A binder that meets the strands of a small domain faces a mixed chemical problem: it must cover nonpolar side chains while finding partners for the backbone groups and charges beside them. The target here is a gamma-butyrobetaine hydroxylase-like N-terminal domain-containing protein from Pseudomonadota, and its partner is a 77-residue minibinder. All structures and binding outcomes below are computational predictions, not measurements.

Target sequence: MLIPTDMSLHSKSRRFDITFDNGSSYSFSYEFLRVFSPSAEVQGHTPNEAKLQIGKQNVMIEGADAVGSYALRFRFSDGHDSGIYSWEYFDELGKNQNLLWDEYLRKIAASGFSRDPEDPATAAEIAREEQAKKAHQCHGHA

Starting binder: DLFARLSALIPDSIKLPFAPIPNKWFGEVKELDVQVKVTRLANGRFDVDVDGERIDDATDDEVIALVRRHLREAAAR

Structure prediction before any mutation:
Amino acid sequence: MLIPTDMSLHSKSRRFDITFDNGSSYSFSYEFLRVFSPSAEVQGHTPNEAKLQIGKQNVMIEGADAVGSYALRFRFSDGHDSGIYSWEYFDELGKNQNLLWDEYLRKIAASGFSRDPEDPATAAEIAREEQAKKAHQCHGHA
Amino acid sequence: DLFARLSALIPDSIKLPFAPIPNKWFGEVKELDVQVKVTRLANGRFDVDVDGERIDDATDDEVIALVRRHLREAAAR
């Protein structure tokens, strides 16, 4: 069982660092963590349902909460807060970081969208996604 | 309690408790990029590290003073 021995959020560089009791140490960009959030919104029901995350290059982590003794939940600046990152999931991400990032860059290059939230096509798609989410909410509860 | 005082001193900080190591308090004061890490020792004193400046075996007042000084210096930058 992995146990973290040190963690740091570095908000100027937008990196999260974590070290485990087995000596493993990883550094992740906030964007990487957001793109690979383990939430159902991102991962879907099956691997083929994973939703490509666009325009996340500048996302911030605004807070982090412990989940029991086994995980963290990040609160991202784009409102995403449903991903629960177990210690084992951080280790999996760290071990596969380069492979995962290369695959993501290939997918986003093929998509017509970009990592830059200011790209016009990307901004338009984010706005459509946000409007679609609001259409599914119970309107009178705000 | 020192951990409660630290939490009150830095209300906008990110607090990342180490479980199952409950004797640790650390956080980032994100707008100032100040990293605070405190470990409660068996003798009731503390090891503290603020942005790499360490005091071992500190009292609660020494911890608070170090944190306040770093916050003031960071805010002045």
């Amino acid at each position: 069982m992995l146990i973290p021995t040190d963690m740091s959020l570095h908000s100027k560089s937008r990196r999260f660092d974590i070290t485990f009791d087995n000596g493993s140490s990883y550094s992740f960009s906030y964007e990487f963590l957001r793109v690979f959030s383990p939430s159902a919104e991102v991962q879907g029901h099956t691997p083929n349902e994973a939703k490509l995350q666009i325009g996340k290059q500048n996302v911030m982590i605004e807070g982090a909460d412990a989940v029991g003794s086994y995980a963290l939940r990040f609160r991202f600046s784009d409102g995403h807060d449903s991903g629960i990152y177990s210690w084992e999931y951080f280790d999996e991400l760290g071990k596969n970081q380069n492979l995962l990032w290369d695959e993501y860059l290939r997918k986003i290059a093929a998509s017509g969208f970009s990592r830059d939230p200011e790209d016009p096509a990307t901004a338009a798609e984010i706005a459509r996604e946000e409007q679609a989410k609001k259409a599914h909410q119970c309107h009178g509860h705000a | 309690d020192l951990f409660a005082r630290l939490s009150a001193l830095i209300p906008d900080s990110i607090k990342l408790p180490f479980a199952p190591i409950p004797n640790k308090w650390f956080g980032e004061v994100k707008e100032l990029d100040v990293q605070v890490k405190v470990t409660r020792l068996a003798n009731g004193r503390f090891d503290v590290d603020v942005d790499g400046e360490r005091i071992d075996d500190a009292t609660d007042d020494e911890v608070i003073a170090l944190v306040r000084r770093h916050l003031r210096e960071a805010a002045a930058r």

Initially, binder Ile14, Leu16, Pro17, Phe18 and Phe26 cover a patch formed by target Met7, Leu9 and Ala66. Binder Glu28, Asp33, Gln35 and Lys37 line the target stretch from Asp6 to Lys12. Each variant makes replacements in the reference, the best binder so far, and is judged against it.

## Variant 1: position 18

The replacement p.Phe18Ser is predicted to be harmless, though it brings no gain and is not kept. The loop phenylalanine rests against target Met7, whereas the small, polar serine finds no lasting partner. In the starting interface, the ring appears dispensable.

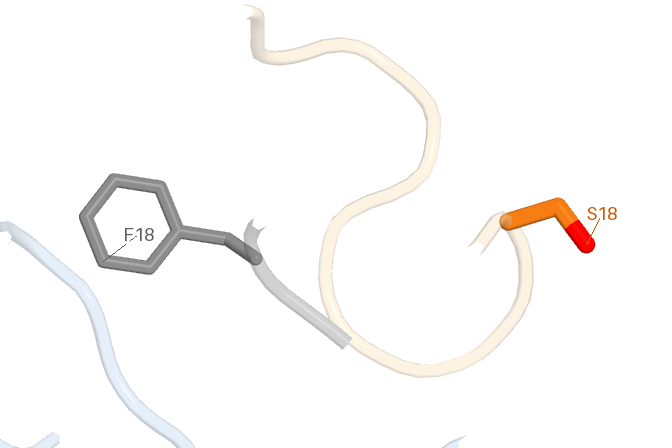
The site of p.Phe18Ser, with the old binder laid onto the new pose, the old side chain gray and the new one orange; target residues, blue in close-ups, are too distant to appear. Only one of the repeated predictions is pictured each time, with dashes for its possible hydrogen bonds; only those that persist from model to model count as bonds in the text.

## Variant 2: positions 19 and 26

The pair p.Ala19Ile/p.Phe26Leu is predicted to diminish binding. In the reference, loop residue Ala19 grazes target Gly68 and Ser69, and Phe26 in the first strand covers target Met7. The variant cannot be placed reliably, so added loop bulk and the missing ring both remain possible causes.

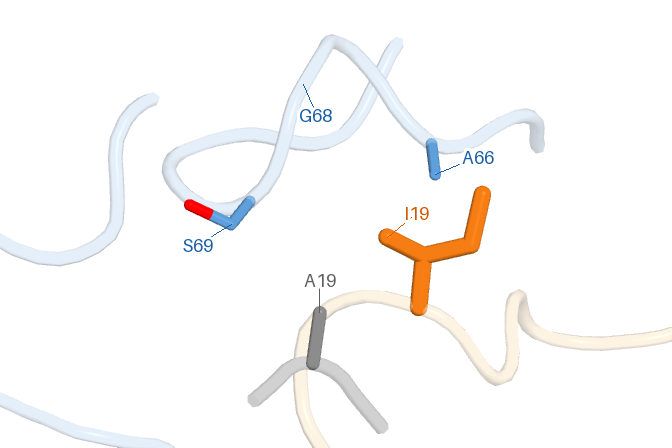
The p.Ala19Ile replacement beside target Ala66, Gly68 and Ser69.

## Variant 3: positions 14 and 28

Together, p.Ile14Leu/p.Glu28Ser are predicted to leave binding about the same, and the reference stands. Leucine preserves the loop's contact with target Leu9. In the first strand, serine gives up glutamate's hydrogen bonds to target Ser11 but bonds to the Leu9 backbone. Binder Asp33 takes up the target Ser11 backbone, which may also compensate.

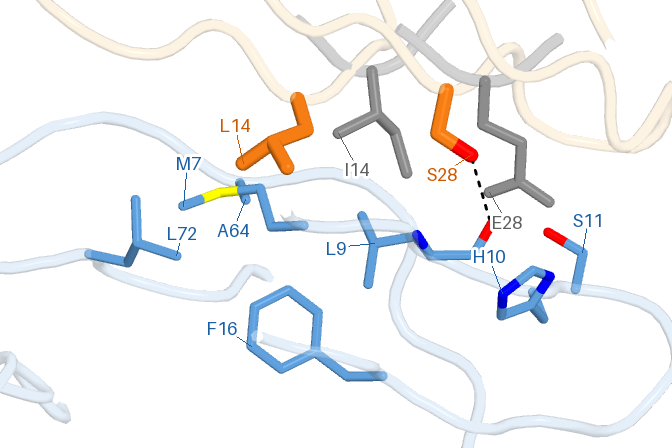
The p.Ile14Leu/p.Glu28Ser replacements among target residues including Met7, Leu9, His10 and Ser11.

## Variant 4: position 19

On its own, p.Ala19Thr is predicted to be neutral and is not adopted. Threonine turns the loop's glancing approach to target Ser69 into closer contact. Elsewhere, binder Lys30 gains a hydrogen bond to the target Ile61 backbone while binder Leu16 leaves target Leu9, so gains and losses may cancel.

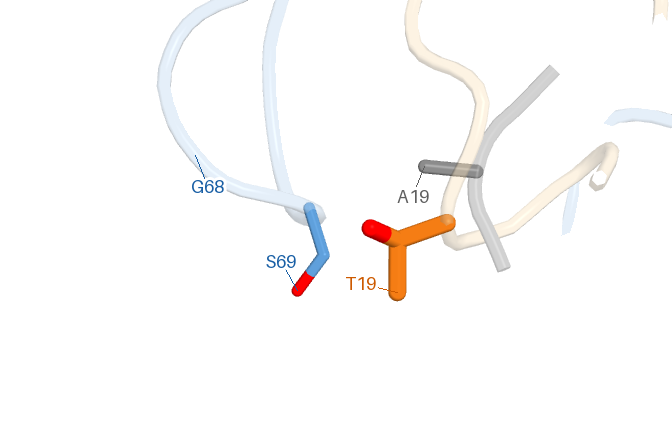
The p.Ala19Thr replacement near target Gly68 and Ser69.

## Variant 5: positions 16, 30 and 37

The combination p.Leu16Lys/p.Lys30Tyr/p.Lys37Phe is predicted to be very harmful. It puts a charge where loop residue Leu16 covers target Met7 and Leu9, and removes the second-strand lysine that pairs with target Asp6 and hydrogen-bonds to Ser8. Either seems costlier than changing loop residue Lys30, which only brushes target Ser11, but no dependable complex emerges to confirm this.

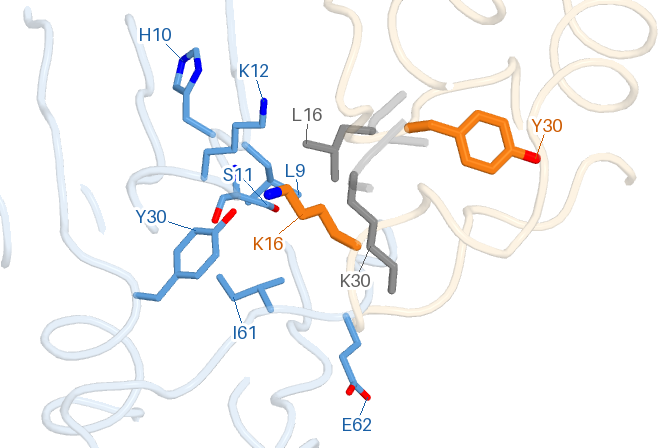
The p.Leu16Lys/p.Lys30Tyr replacements, overlaid on the reference pose, near target Leu9, Ser11, Lys12 and Ile61.

## Variant 6: positions 18 and 33

The variant p.Phe18Met/p.Asp33Ser is predicted to be harmless, without displacing the reference. Methionine, although nonpolar, does not hold the loop's contact with target Met7. Serine in the second strand lies against target Lys12 as aspartate does, suggesting that a negative charge is unnecessary there.

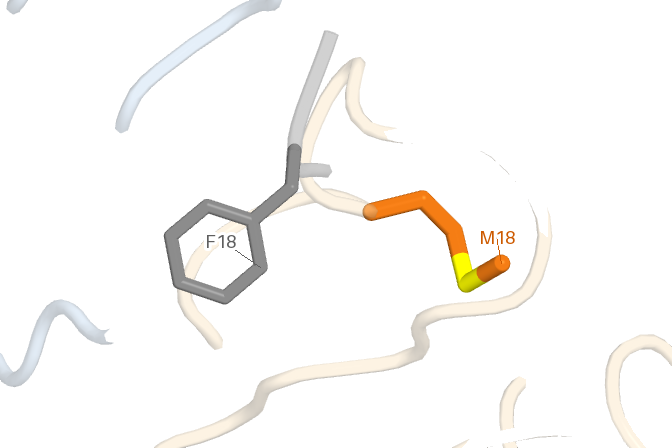
The site of p.Phe18Met, with the old binder laid onto the new pose and no target residue in range.

## Variant 7: positions 21 and 35

The replacements p.Ile21Met/p.Gln35Asn are predicted to boost binding, and this variant becomes the reference. Loop residue Met21 only skims target Ile3 and Pro4. In the second strand, the shorter amide keeps its hydrogen bond to the target Leu9 backbone but leaves His10, while binder Phe26 leaves target Met7. These changes do not readily explain the gain, and neither replacement can be credited alone.

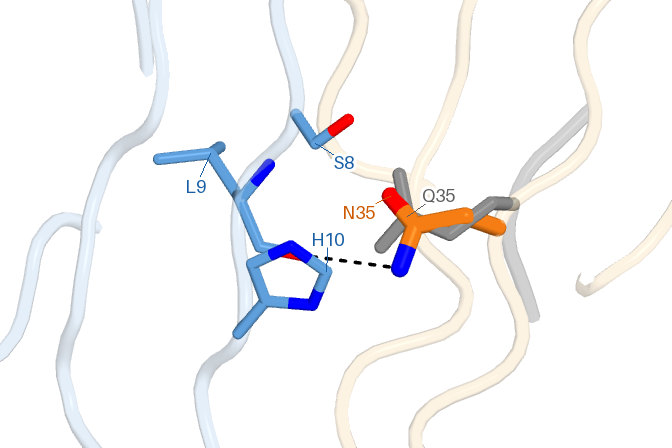
The p.Gln35Asn replacement beside target Ser8, Leu9 and His10.

## Variant 8: positions 14, 21 and 35

Combining p.Ile14Leu/p.Met21Asn/p.Asn35Gln is predicted to diminish binding sharply. Reference Ile14 lies against target Leu9, Glu62 and Gly63, and binder Asn35 bonds to the target backbone; the variant's contacts are uncertain. Leu14 and Gln35 are both tolerated in earlier designs, so the cause may be the polar residue at loop position 21 or the combination itself.

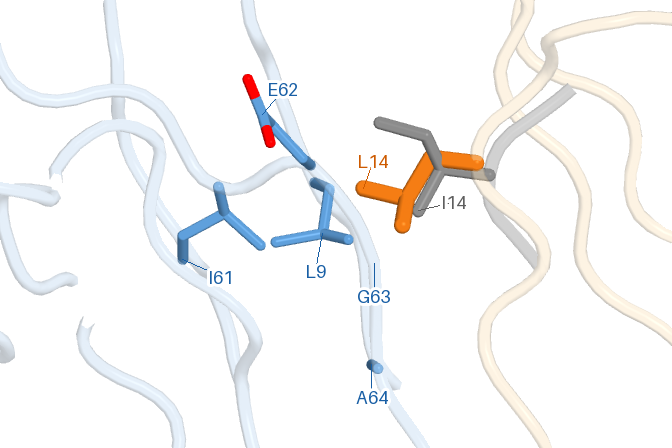
The p.Ile14Leu replacement with target Leu9 and Ile61 through Ala64.

## Variant 9: position 15

The single replacement p.Lys15Pro is predicted to be severely harmful. The loop lysine hardly reaches target Ala64, yet the variant has no well-defined binding mode. Proline restricts the backbone and removes its amide hydrogen, which could misalign the neighbouring binder residues Ile14 and Leu16.

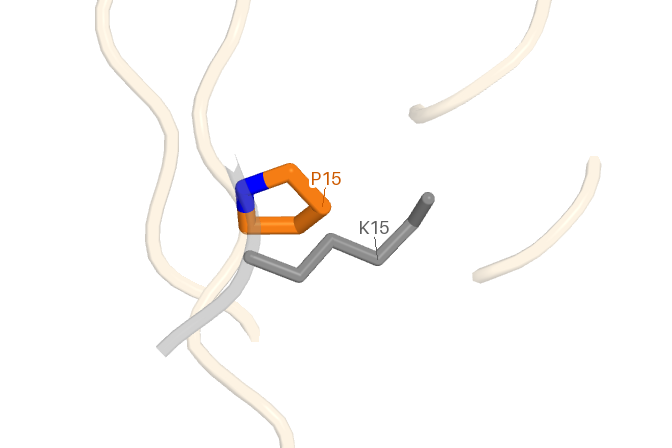
The site of p.Lys15Pro, with no target residue near enough to draw.

## Variant 10: positions 2, 12 and 19

The set p.Leu2Ala/p.Asp12Leu/p.Ala19Asp is predicted to diminish binding greatly. Binder Leu2 in the first helix and Asp12 in a loop make no persistent target contact, while Ala19 sits at the edge of target Ala66 and Gly68. With no reliable complex to inspect, a disturbed fold or an unpartnered charge at position 19 is only conjecture.

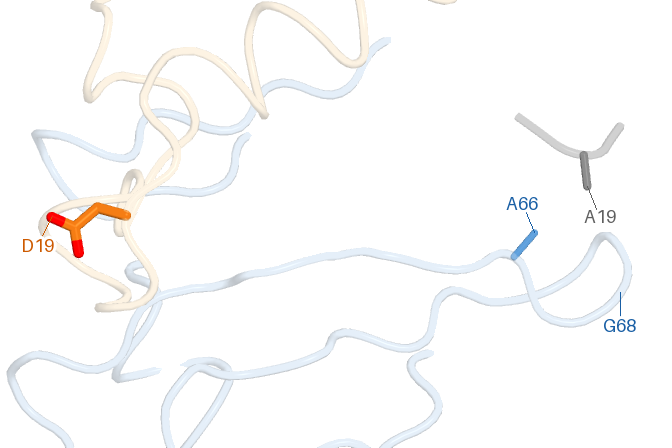
The p.Ala19Asp replacement, overlaid on the reference pose, near target Ala66 and Gly68.

## Variant 11: positions 17 and 21

The pair p.Pro17Arg/p.Met21Tyr is predicted to be harmful. The compact loop proline nestles against target Ala64, Asp65, Ala66 and Leu72, whereas arginine merely grazes Ala66. Binder Tyr21 meets target Ile3 and other loop contacts shift, with Phe18 reaching target Trp87 and Leu16 trading target Ser8 and Leu9 for Ala64. The new contacts apparently do not repay the losses.

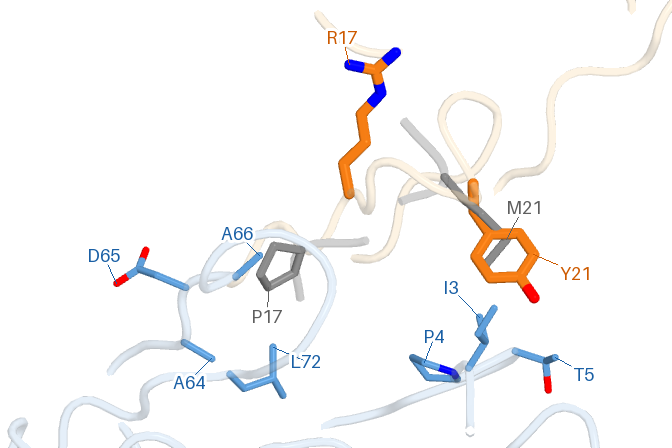
The p.Pro17Arg/p.Met21Tyr replacements with target residues including Ile3, Pro4, Ala66 and Leu72.

## Variant 12: positions 14, 24 and 33

Taken together, p.Ile14Val/p.Lys24Val/p.Asp33Glu are predicted to be highly harmful. Val14 offers less nonpolar surface where the loop meets target Leu9, Val24 replaces a first-strand lysine lightly touching target Thr5, and Glu33 lengthens the acid beside target Lys12. The variant's placement is unresolved, and blame cannot be apportioned.

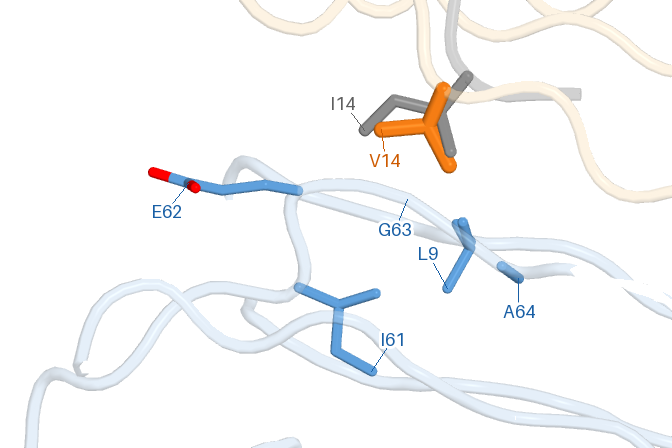
The p.Ile14Val replacement beside target Leu9 and Ile61 through Ala64.

## Variant 13: positions 18, 28 and 33

The variant p.Phe18His/p.Glu28Gln/p.Asp33Ser is predicted to diminish binding steeply. In the present reference, Phe18 spans target Pro4 through Met7, Glu28 hydrogen-bonds to target Ser11, and Asp33 adjoins target Lys12. No trustworthy arrangement is found for the variant. All three positions accept serine in the starting background, so the loss may reflect the altered interface or these particular side chains together.

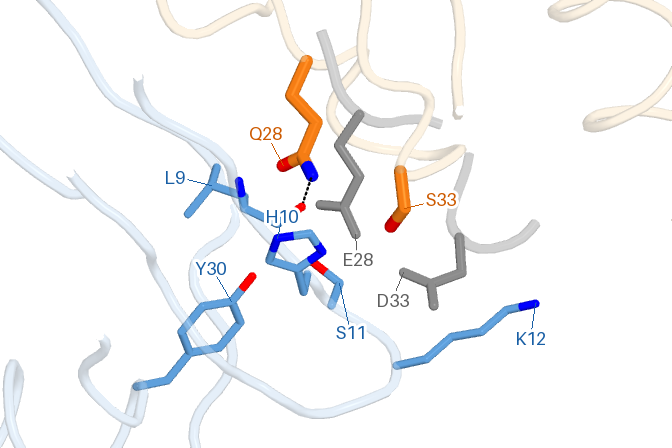
The p.Glu28Gln/p.Asp33Ser replacements near target Leu9 through Lys12 and Tyr30.

## Variant 14: positions 15, 21 and 35

Introducing p.Lys15Leu/p.Met21Ser/p.Asn35Asp is predicted to be very harmful. Both loop positions are peripheral in the reference, but Asn35 bonds to the target Leu9 backbone. Charged aspartate cannot donate a hydrogen bond as asparagine can. That is a plausible cause, although the replacement is not isolated and the bound geometry is unclear.

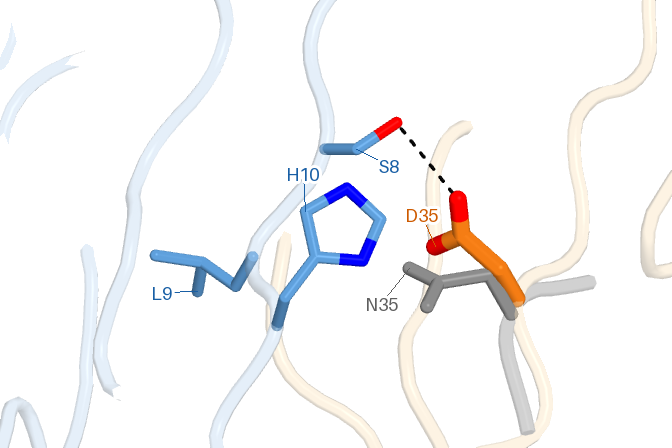
The p.Asn35Asp replacement facing target Ser8, Leu9 and His10.

## Variant 15: position 17

By itself, p.Pro17Asn is predicted to diminish binding. Asparagine abandons the target patch around Ala66 and Leu72. Binder Leu16 also loses target Ser8, and binder Phe18 loses target Pro4 and Thr5, although contacts form elsewhere with target Ala64 and Met7. Proline probably both supplies nonpolar surface and holds its loop neighbours in position.

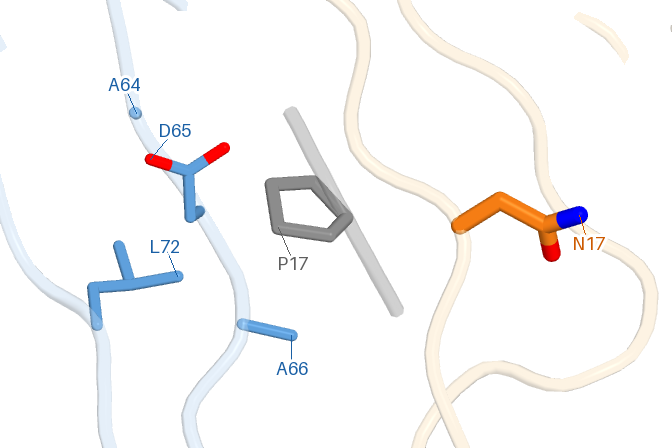
The p.Pro17Asn replacement with target Ala64, Asp65, Ala66 and Leu72.

## Variant 16: positions 6, 30 and 33

The combination p.Leu6Ile/p.Lys30Pro/p.Asp33Gly is predicted to boost binding greatly and becomes the reference. Position 6, in the first helix, has no steady target contact either way. Pro30 gives up lysine's contact with target Met60 and only skirts Ser11 and Lys12. Binder Gly33 scarcely meets target Lys12, while binder Glu28 gains target His10. Proline and glycine may favor the turn between the binder's strands, though their contributions are not separated.

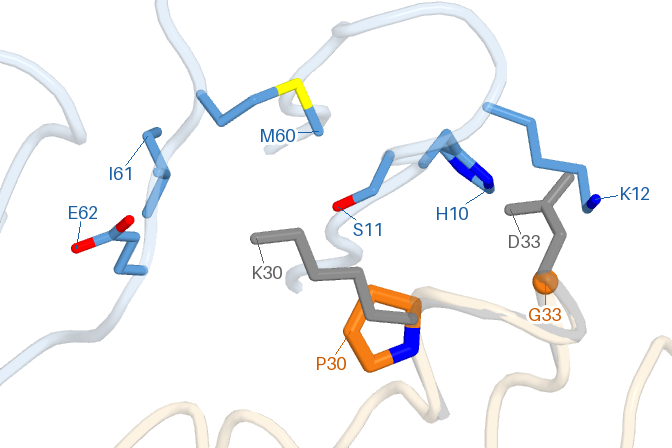
The p.Lys30Pro/p.Asp33Gly replacements near target His10 through Lys12 and Met60 through Glu62.

## Variant 17: positions 15, 33 and 35

The replacements p.Lys15Ile/p.Gly33Glu/p.Asn35Gln are predicted to be strongly harmful. The contacts explain little: Glu33 gains a salt bridge with target Lys12 and a hydrogen bond to its backbone, Gln35 retains the bond to target Leu9, and Ile15 still brushes target Ala64. Binder Glu28 does lose target His10. An added ion pair evidently does not guarantee a better prediction.

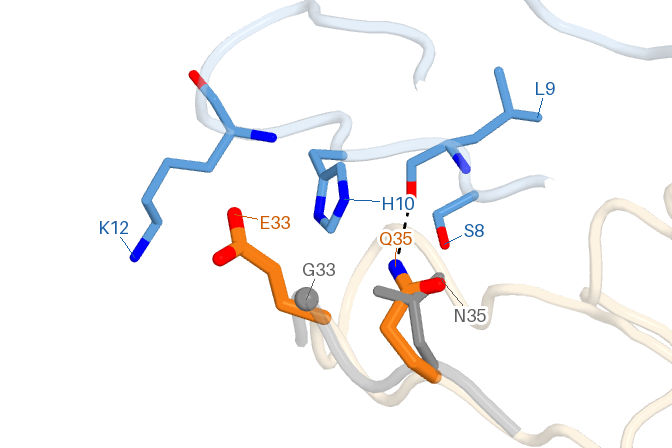
The p.Gly33Glu/p.Asn35Gln replacements beside target Ser8, Leu9, His10 and Lys12.

## Variant 18: position 31

The charge reversal p.Glu31Arg is predicted to be helpful and is carried forward. The loop glutamate has a backbone hydrogen bond with target Lys12, whereas arginine makes only marginal contact. This does not account for the gain, which might arise from turn geometry or longer-range attraction to a target that is acidic overall.

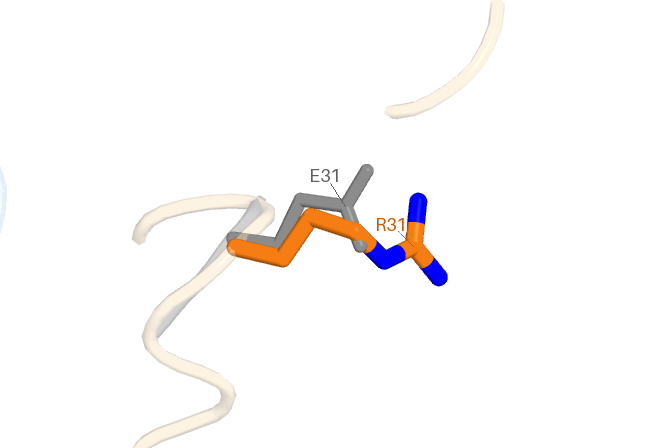
The site of p.Glu31Arg, with no target residue close enough to show.

## What the site favors

The best design carries p.Leu6Ile/p.Ile21Met/p.Lys30Pro/p.Glu31Arg/p.Asp33Gly/p.Gln35Asn. It is predicted to bind far better than the starting binder, through a confidently modelled interface.

Final binder: DLFARISALIPDSIKLPFAPMPNKWFGEVPRLGVNVKVTRLANGRFDVDVDGERIDDATDDEVIALVRRHLREAAAR

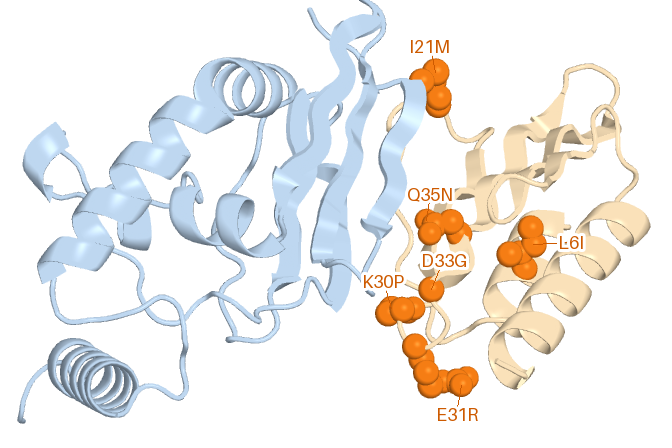
The whole final complex, with the target pale blue, the binder pale orange and side chains that differ from the start as orange spheres.

The predictions favor a nonpolar binder loop: Ile14 against target Leu9, Glu62 and Gly63, Leu16 along target Met7 to Leu9, Pro17 on the target patch around Ala66 and Leu72, and Phe18 across target Pro4 to Met7. The case for Pro17 is the most direct, while Phe18 is dispensable in the starting design. Binder Pro20 and Phe26 extend the contact to target Ser69 and Asp6, respectively.

On the binder's strands, they favor hydrogen-bonding side chains: Glu28 for target Ser11, the short amide Asn35 for the target Leu9 backbone, and cationic Lys37 for target Asp6 and Ser8. Around the turn they prefer Arg31, and Pro30 and Gly33 as introduced with Ile6, although all contribute little direct contact.

They disfavor proline at position 15 and asparagine in place of Pro17. Evidence from combined replacements also argues against a charge at 16 or 17, an aromatic ring at 37, glutamate at 33, and exchanging Asn35 for a longer or acidic side chain.